# Edits to an antibody Fv modelled against the Tissierellia Veg protein

Target, the Veg protein from Tissierellia: MNTKEKLAMIKKVLGNNIGRKVSLTIRRSKEEYVEIKGVIEDVFTSFFTVEVETEEQKKRTVSYSYFDVLTSQVSLKAS

Starting antibody Fv: VH: QITLKESGPTLVKPTQTLTLTCTFSGFSFSTLGLGISWIRQPPGKALEWLALITSKGATLNNPSLKSRLTVTKDTSKNQVVLTMTNMDPVDTATYYCARGGRGDALDYWGQGTLVTVSS VL: DIQMTQSPSSLSTSVGDRVTITCRASQGIDDDLAWYQQKPGKAPKLLIYEASNLQSGVASRFSGSGSGTDFTFTISSLQPEDVATYFCQQIYRLPYTFGQGTKLEIK

Here is the predicted structure of the unmutated complex.
Amino acid sequence: MNTKEKLAMIKKVLGNNIGRKVSLTIRRSKEEYVEIKGVIEDVFTSFFTVEVETEEQKKRTVSYSYFDVLTSQVSLKAS
Amino acid sequence: QITLKESGPTLVKPTQTLTLTCTFSGFSFSTLGLGISWIRQPPGKALEWLALITSKGATLNNPSLKSRLTVTKDTSKNQVVLTMTNMDPVDTATYYCARGGRGDALDYWGQGTLVTVSS
Amino acid sequence: DIQMTQSPSSLSTSVGDRVTITCRASQGIDDDLAWYQQKPGKAPKLLIYEASNLQSGVASRFSGSGSGTDFTFTISSLQPEDVATYFCQQIYRLPYTFGQGTKLEIK
């Protein structure tokens, strides 16, 4: 699959999983990652949103591009 | 009827912080799949997308301006607010807010407000 | 950033003529392109979304086509009220970017 087809697949998969609980792995550096939990909230043309919970039990919404998923800056796993 | 309107100062001095308010009506900004963008147009130049906030509060900024821009919302007042720091004469432009949906382009725009940055 | 280049920059033609404006993306954007009309002193108005879909309430003389990098906007029969500047916008990848615009006049 070329880049265009991969981005379309990522968008489709995320769109089909709105409301799904996920574990996000976010790349901070070449070898440093942070894991957070959230719920896939919505899918837009060039980005998607995830509702995450902070350590203080506060919820907030964060956004990522589909390109971030393609390049593994962000990875999502069902949880 | 869906409307958006920009308000704020029309003249700011270099280095000052600009605060613009987008007041909207005719739709609920608590519904999933909505975003409000800020766009500017310098006199005689192309439109430039600045930032977006979703109805649930996710924000996205143009990377060329990201440290200067903050977008917030007050859903109870039907308002979205743009804050832009360290204004410069090159930031002189008409500023618009506009609504978009999921994958849709910007389907409703405010009338715009001209902001002049001059000493 | 994805650059959007419009052509021509200005155009003067007669009522009833067919108008064609092109927009070229610096890289492929699928059909994630919109066309706007902006009359002097007014806000932009969305005409076409997803390259070829007519926005509700927009006259059928407006149309769009293309995908990938090359896009065309057409007015089938120019009317006096169509005097405006027309912009394309890509929404494929942030930051969203606009073409420089095409100013349309009636001679």
């Amino acid at each position: 699959m070329n880049t265009k087809e991969k981005l379309a697949m990522i968008k489709k998969v995320l769109g089909n999983n709105i409301g799904r609980k996920v574990s996000l792995t976010i790349r901070r550096s070449k070898e440093e990652y942070v894991e957070i939990k959230g719920v896939i909230e919505d899918v837009f043309t060039s980005f998607f949103t995830v509702e995450v919970e902070t350590e203080e039990q506060k919820k907030r919404t964060v956004s990522y591009s589909y390109f971030d998923v393609l390049t593994s800056q962000v990875s999502l796993k069902a949880s | 009827q869906i409307t958006l309107k920009e308000s704020g100062p029309t003249l700011v001095k270099p280095t000052q912080t600009l605060t613009l308010t987008c007041t909207f009506s005719g739709f609920s900004f608590s519904t999933l799949g909505l975003g409000i963008s800020w766009i500017r147009q310098p006199p005689g130049k192309a439109l430039e997308w600045l930032a977006l906030i979703t109805s649930k509060g996710a924000t996205l900024n143009n990377p060329s301006l990201k440290s200067r821009l903050t977008v917030t919302k007050d859903t109870s007042k039907n308002q979205v607010v743009l804050t832009m720091t360290n204004m410069d004469p090159v930031d002189t432009a008409t500023y618009y807010c506009a609504r978009g949906g999921r994958g849709d382009a910007l389907d409703y725009w405010g009338q715009g407000t001209l902001v002049t940055v001059s000493s | 950033d994805i650059q959007m280049t419009q052509s021509p920059s200005s155009l003067s033609t007669s009522v009833g003529d067919r108008v064609t404006i092109t927009c070229r993306a610096s890289q492929g954007i699928d059909d994630d392109l919109a066309w706007y009309q902006q009359k002097p002193g007014k806000a932009p108005k969305l005409l076409i979304y997803e390259a070829s879909n007519l926005q509700s309430g927009v006259a059928s003389r407006f149309s769009g086509s293309g995908s990938g990098t090359d896009f065309t906007f057409t007015i089938s029969s120019l009317q006096p009220e169509d005097v405006a500047t027309y912009f394309c916008q890509q929404i494929y990848r942030l930051p969203y970017t606009f073409g420089q615009g095409t100013k349309l006049e009636i001679k």

The site centred on a target loop, Phe44 to Phe47, flanked by strand residues such as Glu41, Asp42, Thr61 and Ser63, with the helical Leu7 and Lys11 nearby. The starting heavy chain met the strands and loop through its three complementarity-determining regions (CDRs), while the light chain met the loop and target Lys4 and Phe67.

Nothing was tested at the bench, and all structures and effects on binding were computed predictions. Residues are numbered sequentially along each chain. Each design was made from, and compared with, the best so far, called the parent.

## 1. Heavy-chain Ala58Phe and Arg102Val, light-chain Ile91Val and Tyr92Leu

Heavy-chain Ala58Phe and Arg102Val, combined with light-chain Ile91Val and Tyr92Leu, ranked worse than the starting Fv. In the parent, heavy-chain Ala58 had rested on target Thr61, and heavy-chain Arg102 had formed a salt bridge with target Asp42. Light-chain Ile91 had lain against target Thr45, while light-chain Tyr92 made only glancing contacts. The variant could not be placed reliably, so no single edit could be blamed, and none was kept.

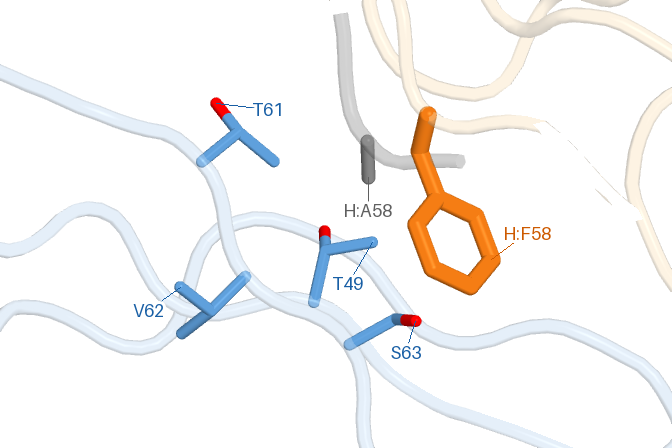
Heavy-chain Ala58Phe beside target Thr49, Thr61, Val62 and Ser63, with the old side chain gray, the new one orange and target residues blue. These views use one predicted model apiece and draw its polar contacts as dashes; the discussion ignores those that don't recur across predictions.

## 2. Heavy-chain Arg102Ile, light-chain Leu94Ile

Heavy-chain Arg102Ile with light-chain Leu94Ile was predicted to diminish binding, and the parent stood. Isoleucine could not reproduce the arginine's salt bridge to target Asp42, and its earlier branching may have fitted target Phe47 less well than the leucine had. Without a dependable pose, both explanations remained tentative.

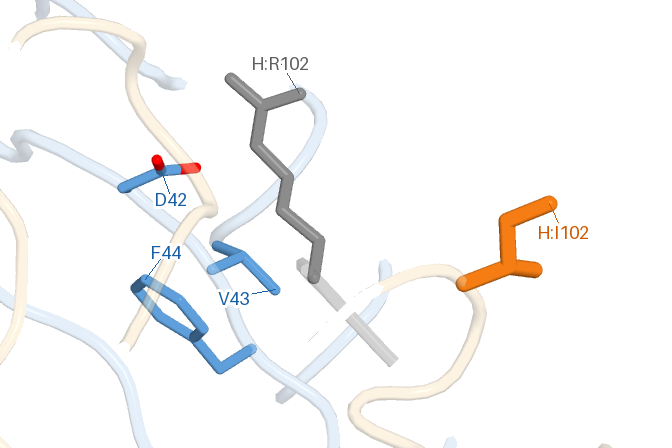
Heavy-chain Arg102Ile, overlaid on the parent's pose, with target Asp42, Val43 and Phe44.

## 3. Heavy-chain Thr54Arg, light-chain Asp30Ser

With heavy-chain Thr54Arg and light-chain Asp30Ser, the design ranked worse and was dropped. The threonine had nestled against target Phe44 and Phe47, an aromatic patch that may not accommodate a long, charged arginine. Serine also removed the charge that had paired with target Lys4. The variant's placement was uncertain, and either edit could have been responsible.

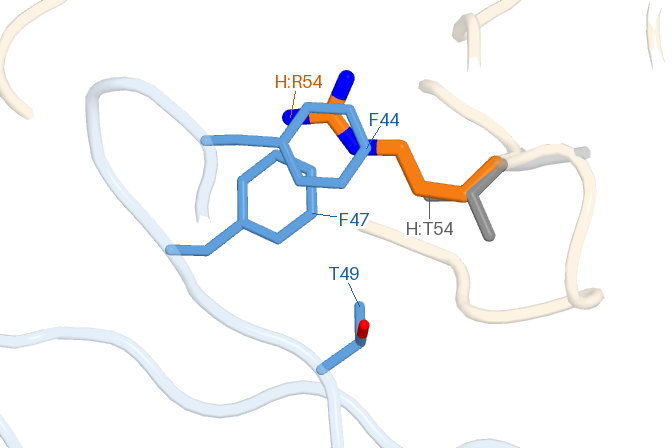
Heavy-chain Thr54Arg, overlaid on the parent's pose, with target Phe44, Phe47 and Thr49.

## 4. Heavy-chain Gly35Ser and Thr59Val, light-chain Ser52Thr and Ile91Leu

After heavy-chain Gly35Ser and Thr59Val and light-chain Ser52Thr and Ile91Leu, the modelled interface improved. Where light-chain Ile91 had simply leaned on target Thr45, leucine formed a backbone hydrogen bond to it. Light-chain Tyr96 also gained a hydrogen bond to that threonine and packing against target Ser46. Heavy-chain Ser35 grazed target Phe44, while light-chain position 52 stayed out of steady contact.

In exchange, the heavy chain lost backbone hydrogen bonds from position 59 to target Ser63 and from Gly103 to target Thr45, along with some packing against target Thr61 and Ser63. A better light-chain fit on the loop may have outweighed these losses, although no edit was isolated. All four were carried forward.

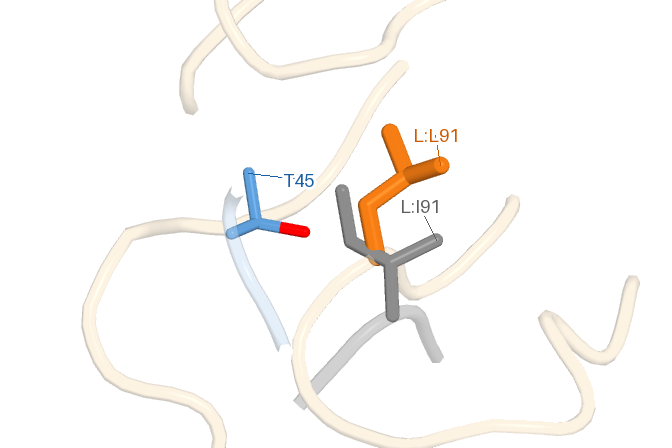
Light-chain Ile91Leu with target Thr45.

## 5. Heavy-chain Leu60Ile, light-chain Tyr96Lys

Heavy-chain Leu60Ile and light-chain Tyr96Lys weakened the modelled interaction and were not retained. The isoleucine still met target Phe47 and also reached target Ser63. The lysine, however, only brushed target Ser46, whereas tyrosine had hydrogen-bonded to both Thr45 and Ser46. The backbone bond to target Thr45 passed from light-chain Leu91 to heavy-chain Gly103. Losing the tyrosine's ring and hydroxyl plausibly cost more than the new contacts returned.

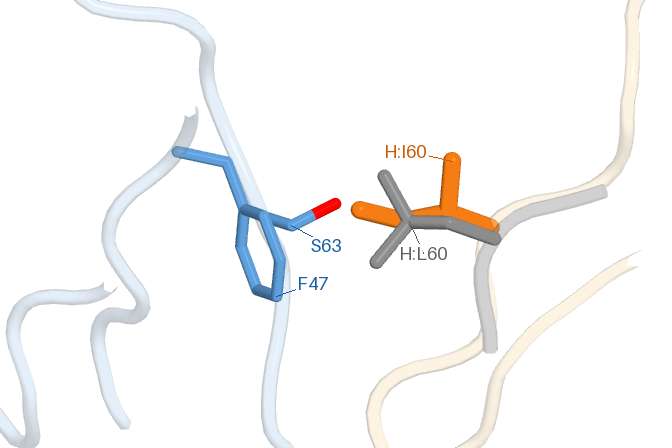
Heavy-chain Leu60Ile with target Phe47 and Ser63.

## 6. Heavy-chain Ser35Phe

Heavy-chain Ser35Phe alone ranked far worse, so serine stayed. The serine had only just reached target Phe44, and the variant yielded no trustworthy pose. Since glycine and serine had both been accommodated, the position probably lacked room for an aromatic ring.

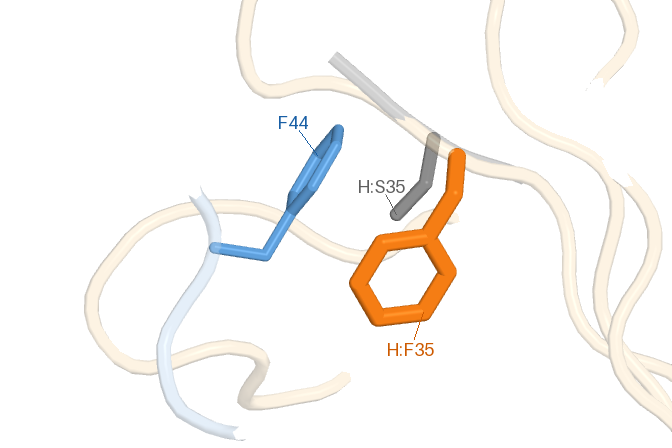
Heavy-chain Ser35Phe with target Phe44.

## 7. Heavy-chain Lys56Val and Leu60Thr

Together, heavy-chain Lys56Val and Leu60Thr were predicted to diminish binding sharply, and both were discarded. The lysine had lain along target Glu41 and made a backbone hydrogen bond to target Thr61, while the leucine had covered target Phe47. Valine lacks lysine's reach and charge, and threonine offers an aromatic ring less nonpolar surface. Either loss may have mattered, but no reliable pose emerged.

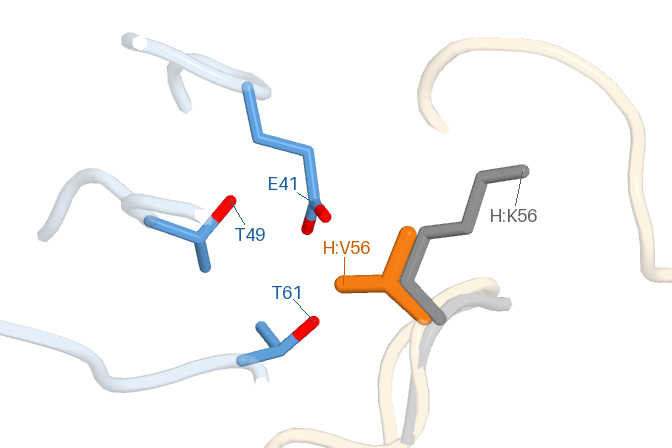
Heavy-chain Lys56Val, overlaid on the parent's pose, with target Glu41, Thr49 and Thr61.

## 8. Heavy-chain Leu32His

The single edit heavy-chain Leu32His was predicted to boost binding. Leucine in this CDR-H1 position had offered target Asp42 only a nonpolar surface. Histidine preserved the packing and added a hydrogen bond, and giving the carboxylate a polar partner most likely explained the gain. This design became the parent.

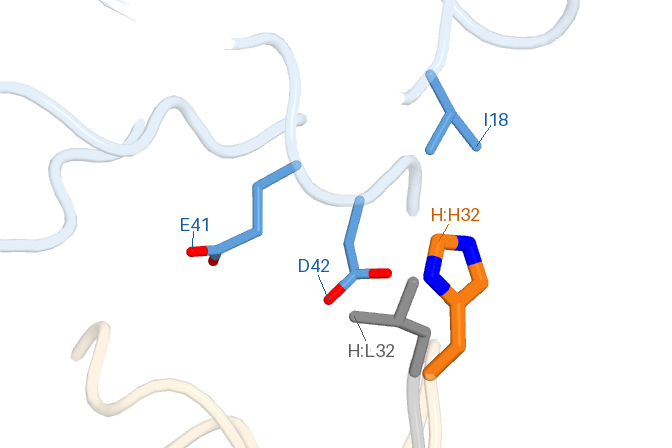
Heavy-chain Leu32His with target Ile18, Glu41 and Asp42.

## 9. Heavy-chain Gly33Val and Leu52Phe

The design carrying heavy-chain Gly33Val and Leu52Phe ranked far worse and was set aside. The glycine backbone had hydrogen-bonded to target Asp42, and the leucine had sat against target Phe47. Both edits added bulk where the chains already met, so crowding was a reasonable inference, though the model settled on no clear arrangement.

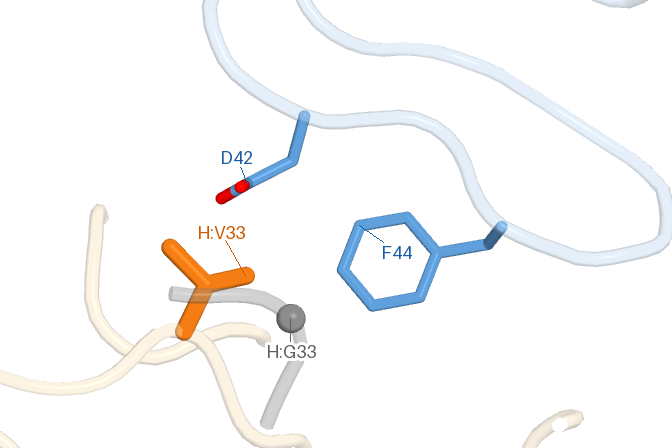
Heavy-chain Gly33Val, overlaid on the parent's pose, with target Asp42 and Phe44.

## 10. Light-chain Asp32Ile

With light-chain Asp32Ile, the modelled interface deteriorated greatly, and aspartate was retained. Both side chains contacted target Thr45, but the surroundings shifted. The backbone hydrogen bond of light-chain Leu91 moved from target Thr45 to Ser46, light-chain Tyr96 lost its packing against that serine, and light-chain Asp30 gained contact with target Lys4. A branched, uncharged residue may have disturbed the fit along this polar stretch, although these shifts did not fully explain so large a drop.

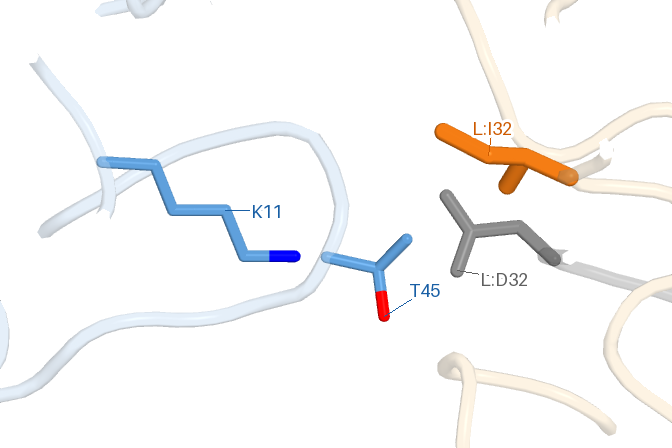
Light-chain Asp32Ile with target Lys11 and Thr45.

## 11. Heavy-chain His32Pro and Gly103Asp, light-chain Asp32Met and Tyr96Ser

Heavy-chain His32Pro and Gly103Asp, with light-chain Asp32Met and Tyr96Ser, gave a weaker modelled interaction, leaving the parent in place. Proline gave up the histidine's hydrogen bond to target Asp42, and serine lost the tyrosine's hold on target Ser46. Methionine still touched target Thr45, and heavy-chain Asp103 gained a backbone bond to it, but heavy-chain Asp104 and light-chain Leu91 lost hydrogen bonds there. New CDR-H2 contacts along target Thr61 to Ser63 apparently failed to compensate.

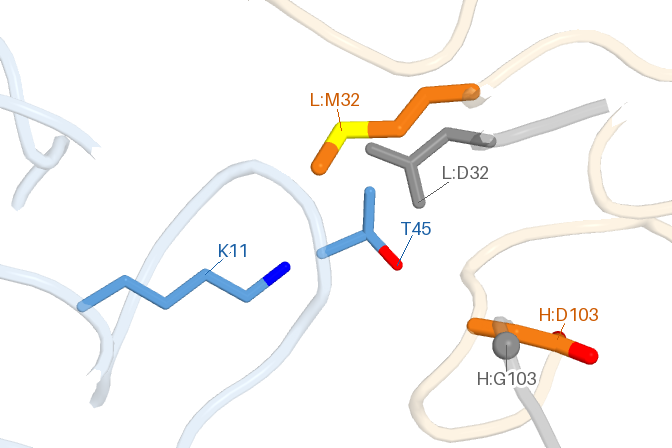
Light-chain Asp32Met and heavy-chain Gly103Asp with target Lys11 and Thr45.

## 12. Heavy-chain His32Leu and Leu60Phe

Heavy-chain His32Leu plus Leu60Phe ranked far worse and was not carried forward. The first edit removed the side chain that hydrogen-bonded to target Asp42, and the second enlarged a residue lying against target Phe47. No credible pose resulted. Design 4 had adopted a defined pose and differed only in having leucine at heavy-chain position 60, which suggested that phenylalanine was too bulky there.

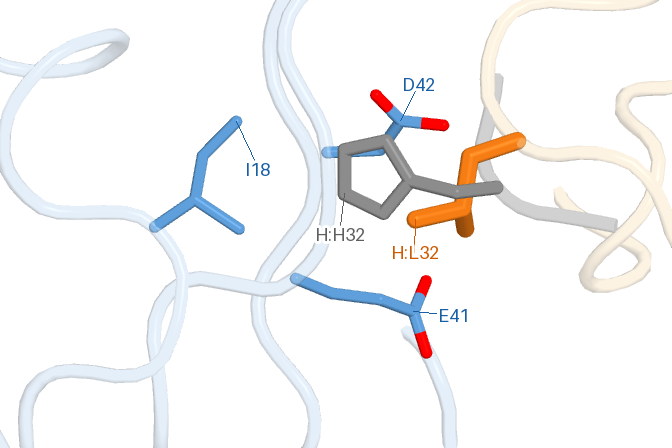
Heavy-chain His32Leu with target Ile18, Glu41 and Asp42.

## 13. Heavy-chain Leu34Phe

Heavy-chain Leu34Phe was predicted to diminish binding, so leucine remained. Either side chain merely skimmed target Phe44, but the neighbouring heavy-chain His32 lost its packing against target Asp42, and heavy-chain Gly33 lost its backbone bond to the same residue. The larger ring probably acted indirectly, by displacing CDR-H1.

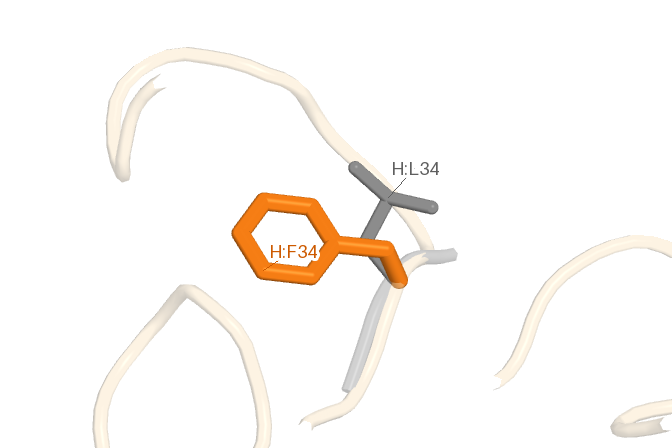
Heavy-chain Leu34Phe, with no target residue near enough to be drawn.

## 14. Heavy-chain Thr54Phe and Asp104Leu

Heavy-chain Thr54Phe and Asp104Leu produced a design that ranked far worse, and neither was kept. In the parent, the aspartate had pressed against target Phe44 and Thr45, hydrogen-bonding to both the backbone and side chain of the latter. A leucine side chain cannot form such bonds. Phenylalanine, like arginine in design 3, may also have been too large for the threonine's place beside target Phe44 and Phe47. The pose was unresolved, and the effects could not be separated.

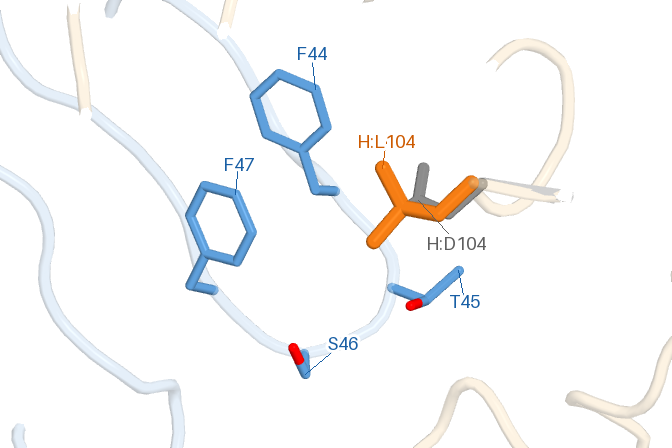
Heavy-chain Asp104Leu, overlaid on the parent's pose, with target Phe44, Thr45, Ser46 and Phe47.

## 15. Heavy-chain Ala58Val and Arg102Lys

With heavy-chain Ala58Val and Arg102Lys, the modelled interaction got stronger. Alanine had scarcely reached the target's strands in the parent, whereas valine settled against target Thr49 and Thr61. Nearby, heavy-chain Lys56 exchanged its backbone bond to target Thr61 for packing. Neither arginine nor lysine at heavy-chain position 102 held a steady contact, the starting salt bridge having already disappeared. The contacts therefore pointed to valine filling a small gap, although it was not tested alone. Both edits entered the new parent.

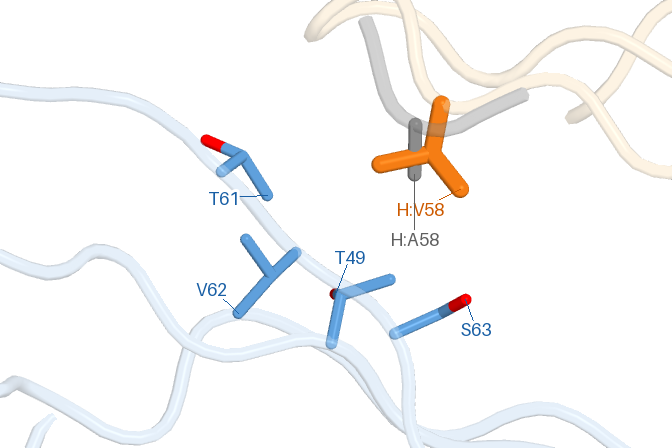
Heavy-chain Ala58Val with target Thr49, Thr61, Val62 and Ser63.

## 16. Heavy-chain Lys56Ser and Gly103Leu

Heavy-chain Lys56Ser with Gly103Leu was predicted to diminish binding greatly, and the parent was unchanged. Serine was probably too short to replace the lysine against target Glu41 and Thr61. Leucine, in place of a glycine that lightly touched target Thr45, may have crowded or reshaped CDR-H3. The variant's position was too uncertain to support one reading over the other.

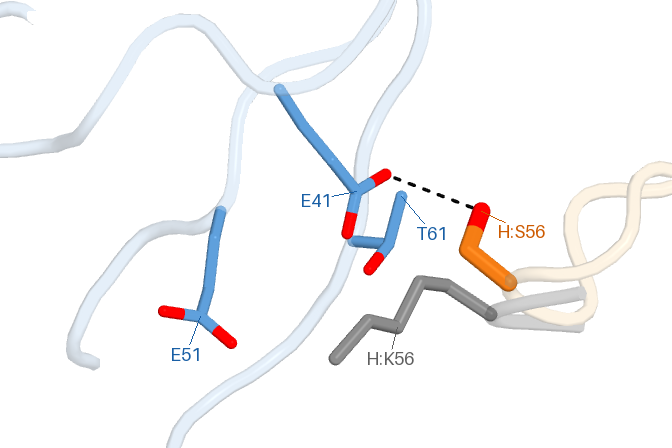
Heavy-chain Lys56Ser with target Glu41, Glu51 and Thr61.

## 17. Light-chain Leu94Met

Light-chain Leu94Met ranked about the same as the parent and was not adopted. Leucine had made marginal contact with target Ser46, and methionine added only a faint touch on target Phe47. Exchanging similarly sized nonpolar residues seemed to matter little at so loose a contact.

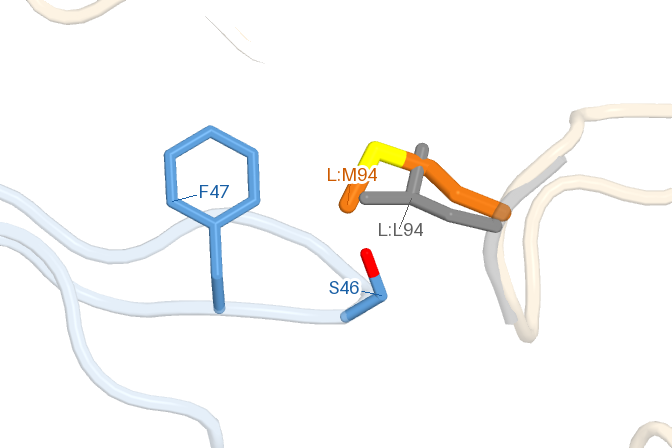
Light-chain Leu94Met with target Ser46 and Phe47.

## The final design and what the predictions favored

Design 15 was the best overall and ranked far better than the start, with a confidently predicted interface. It carried heavy-chain Leu32His, Gly35Ser, Ala58Val, Thr59Val and Arg102Lys, and light-chain Ser52Thr and Ile91Leu.

Final sequence: VH: QITLKESGPTLVKPTQTLTLTCTFSGFSFSTHGLSISWIRQPPGKALEWLALITSKGVVLNNPSLKSRLTVTKDTSKNQVVLTMTNMDPVDTATYYCARGGKGDALDYWGQGTLVTVSS VL: DIQMTQSPSSLSTSVGDRVTITCRASQGIDDDLAWYQQKPGKAPKLLIYEATNLQSGVASRFSGSGSGTDFTFTISSLQPEDVATYFCQQLYRLPYTFGQGTKLEIK

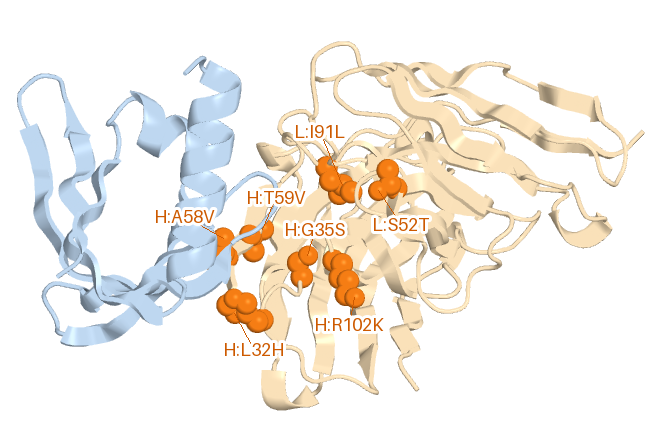
The whole final complex, with the target pale blue, the binder pale orange and side chains that differ from the start as orange spheres.

The predictions favored polar partners for target Asp42, Thr45 and Ser46. Heavy-chain His32 and the Gly33 backbone hydrogen-bonded to the first, heavy-chain Asp104 and the light-chain Leu91 backbone to the second, and light-chain Tyr96 to the third. Light-chain Asp32 lay against target Thr45 and, in the final complex, formed a salt bridge with target Lys11, a possible reason to keep an acid there.

Around target Phe44 and Phe47, the predictions favored moderately sized side chains, namely heavy-chain Leu52, Thr54 and Leu60. The strands were matched by the compact heavy-chain Val58 on target Thr49 and Thr61, and by the long, basic heavy-chain Lys56 on target Glu41 and Thr61.

The clearest things to avoid, each shown by a single edit, were phenylalanine at heavy-chain positions 34 and 35 and isoleucine at light-chain position 32. Combined edits argued more tentatively against added bulk at heavy-chain positions 33, 52, 54, 60 and 103, against shortening heavy-chain Lys56, and against giving up the hydrogen bonds of heavy-chain Asp104 or light-chain Tyr96.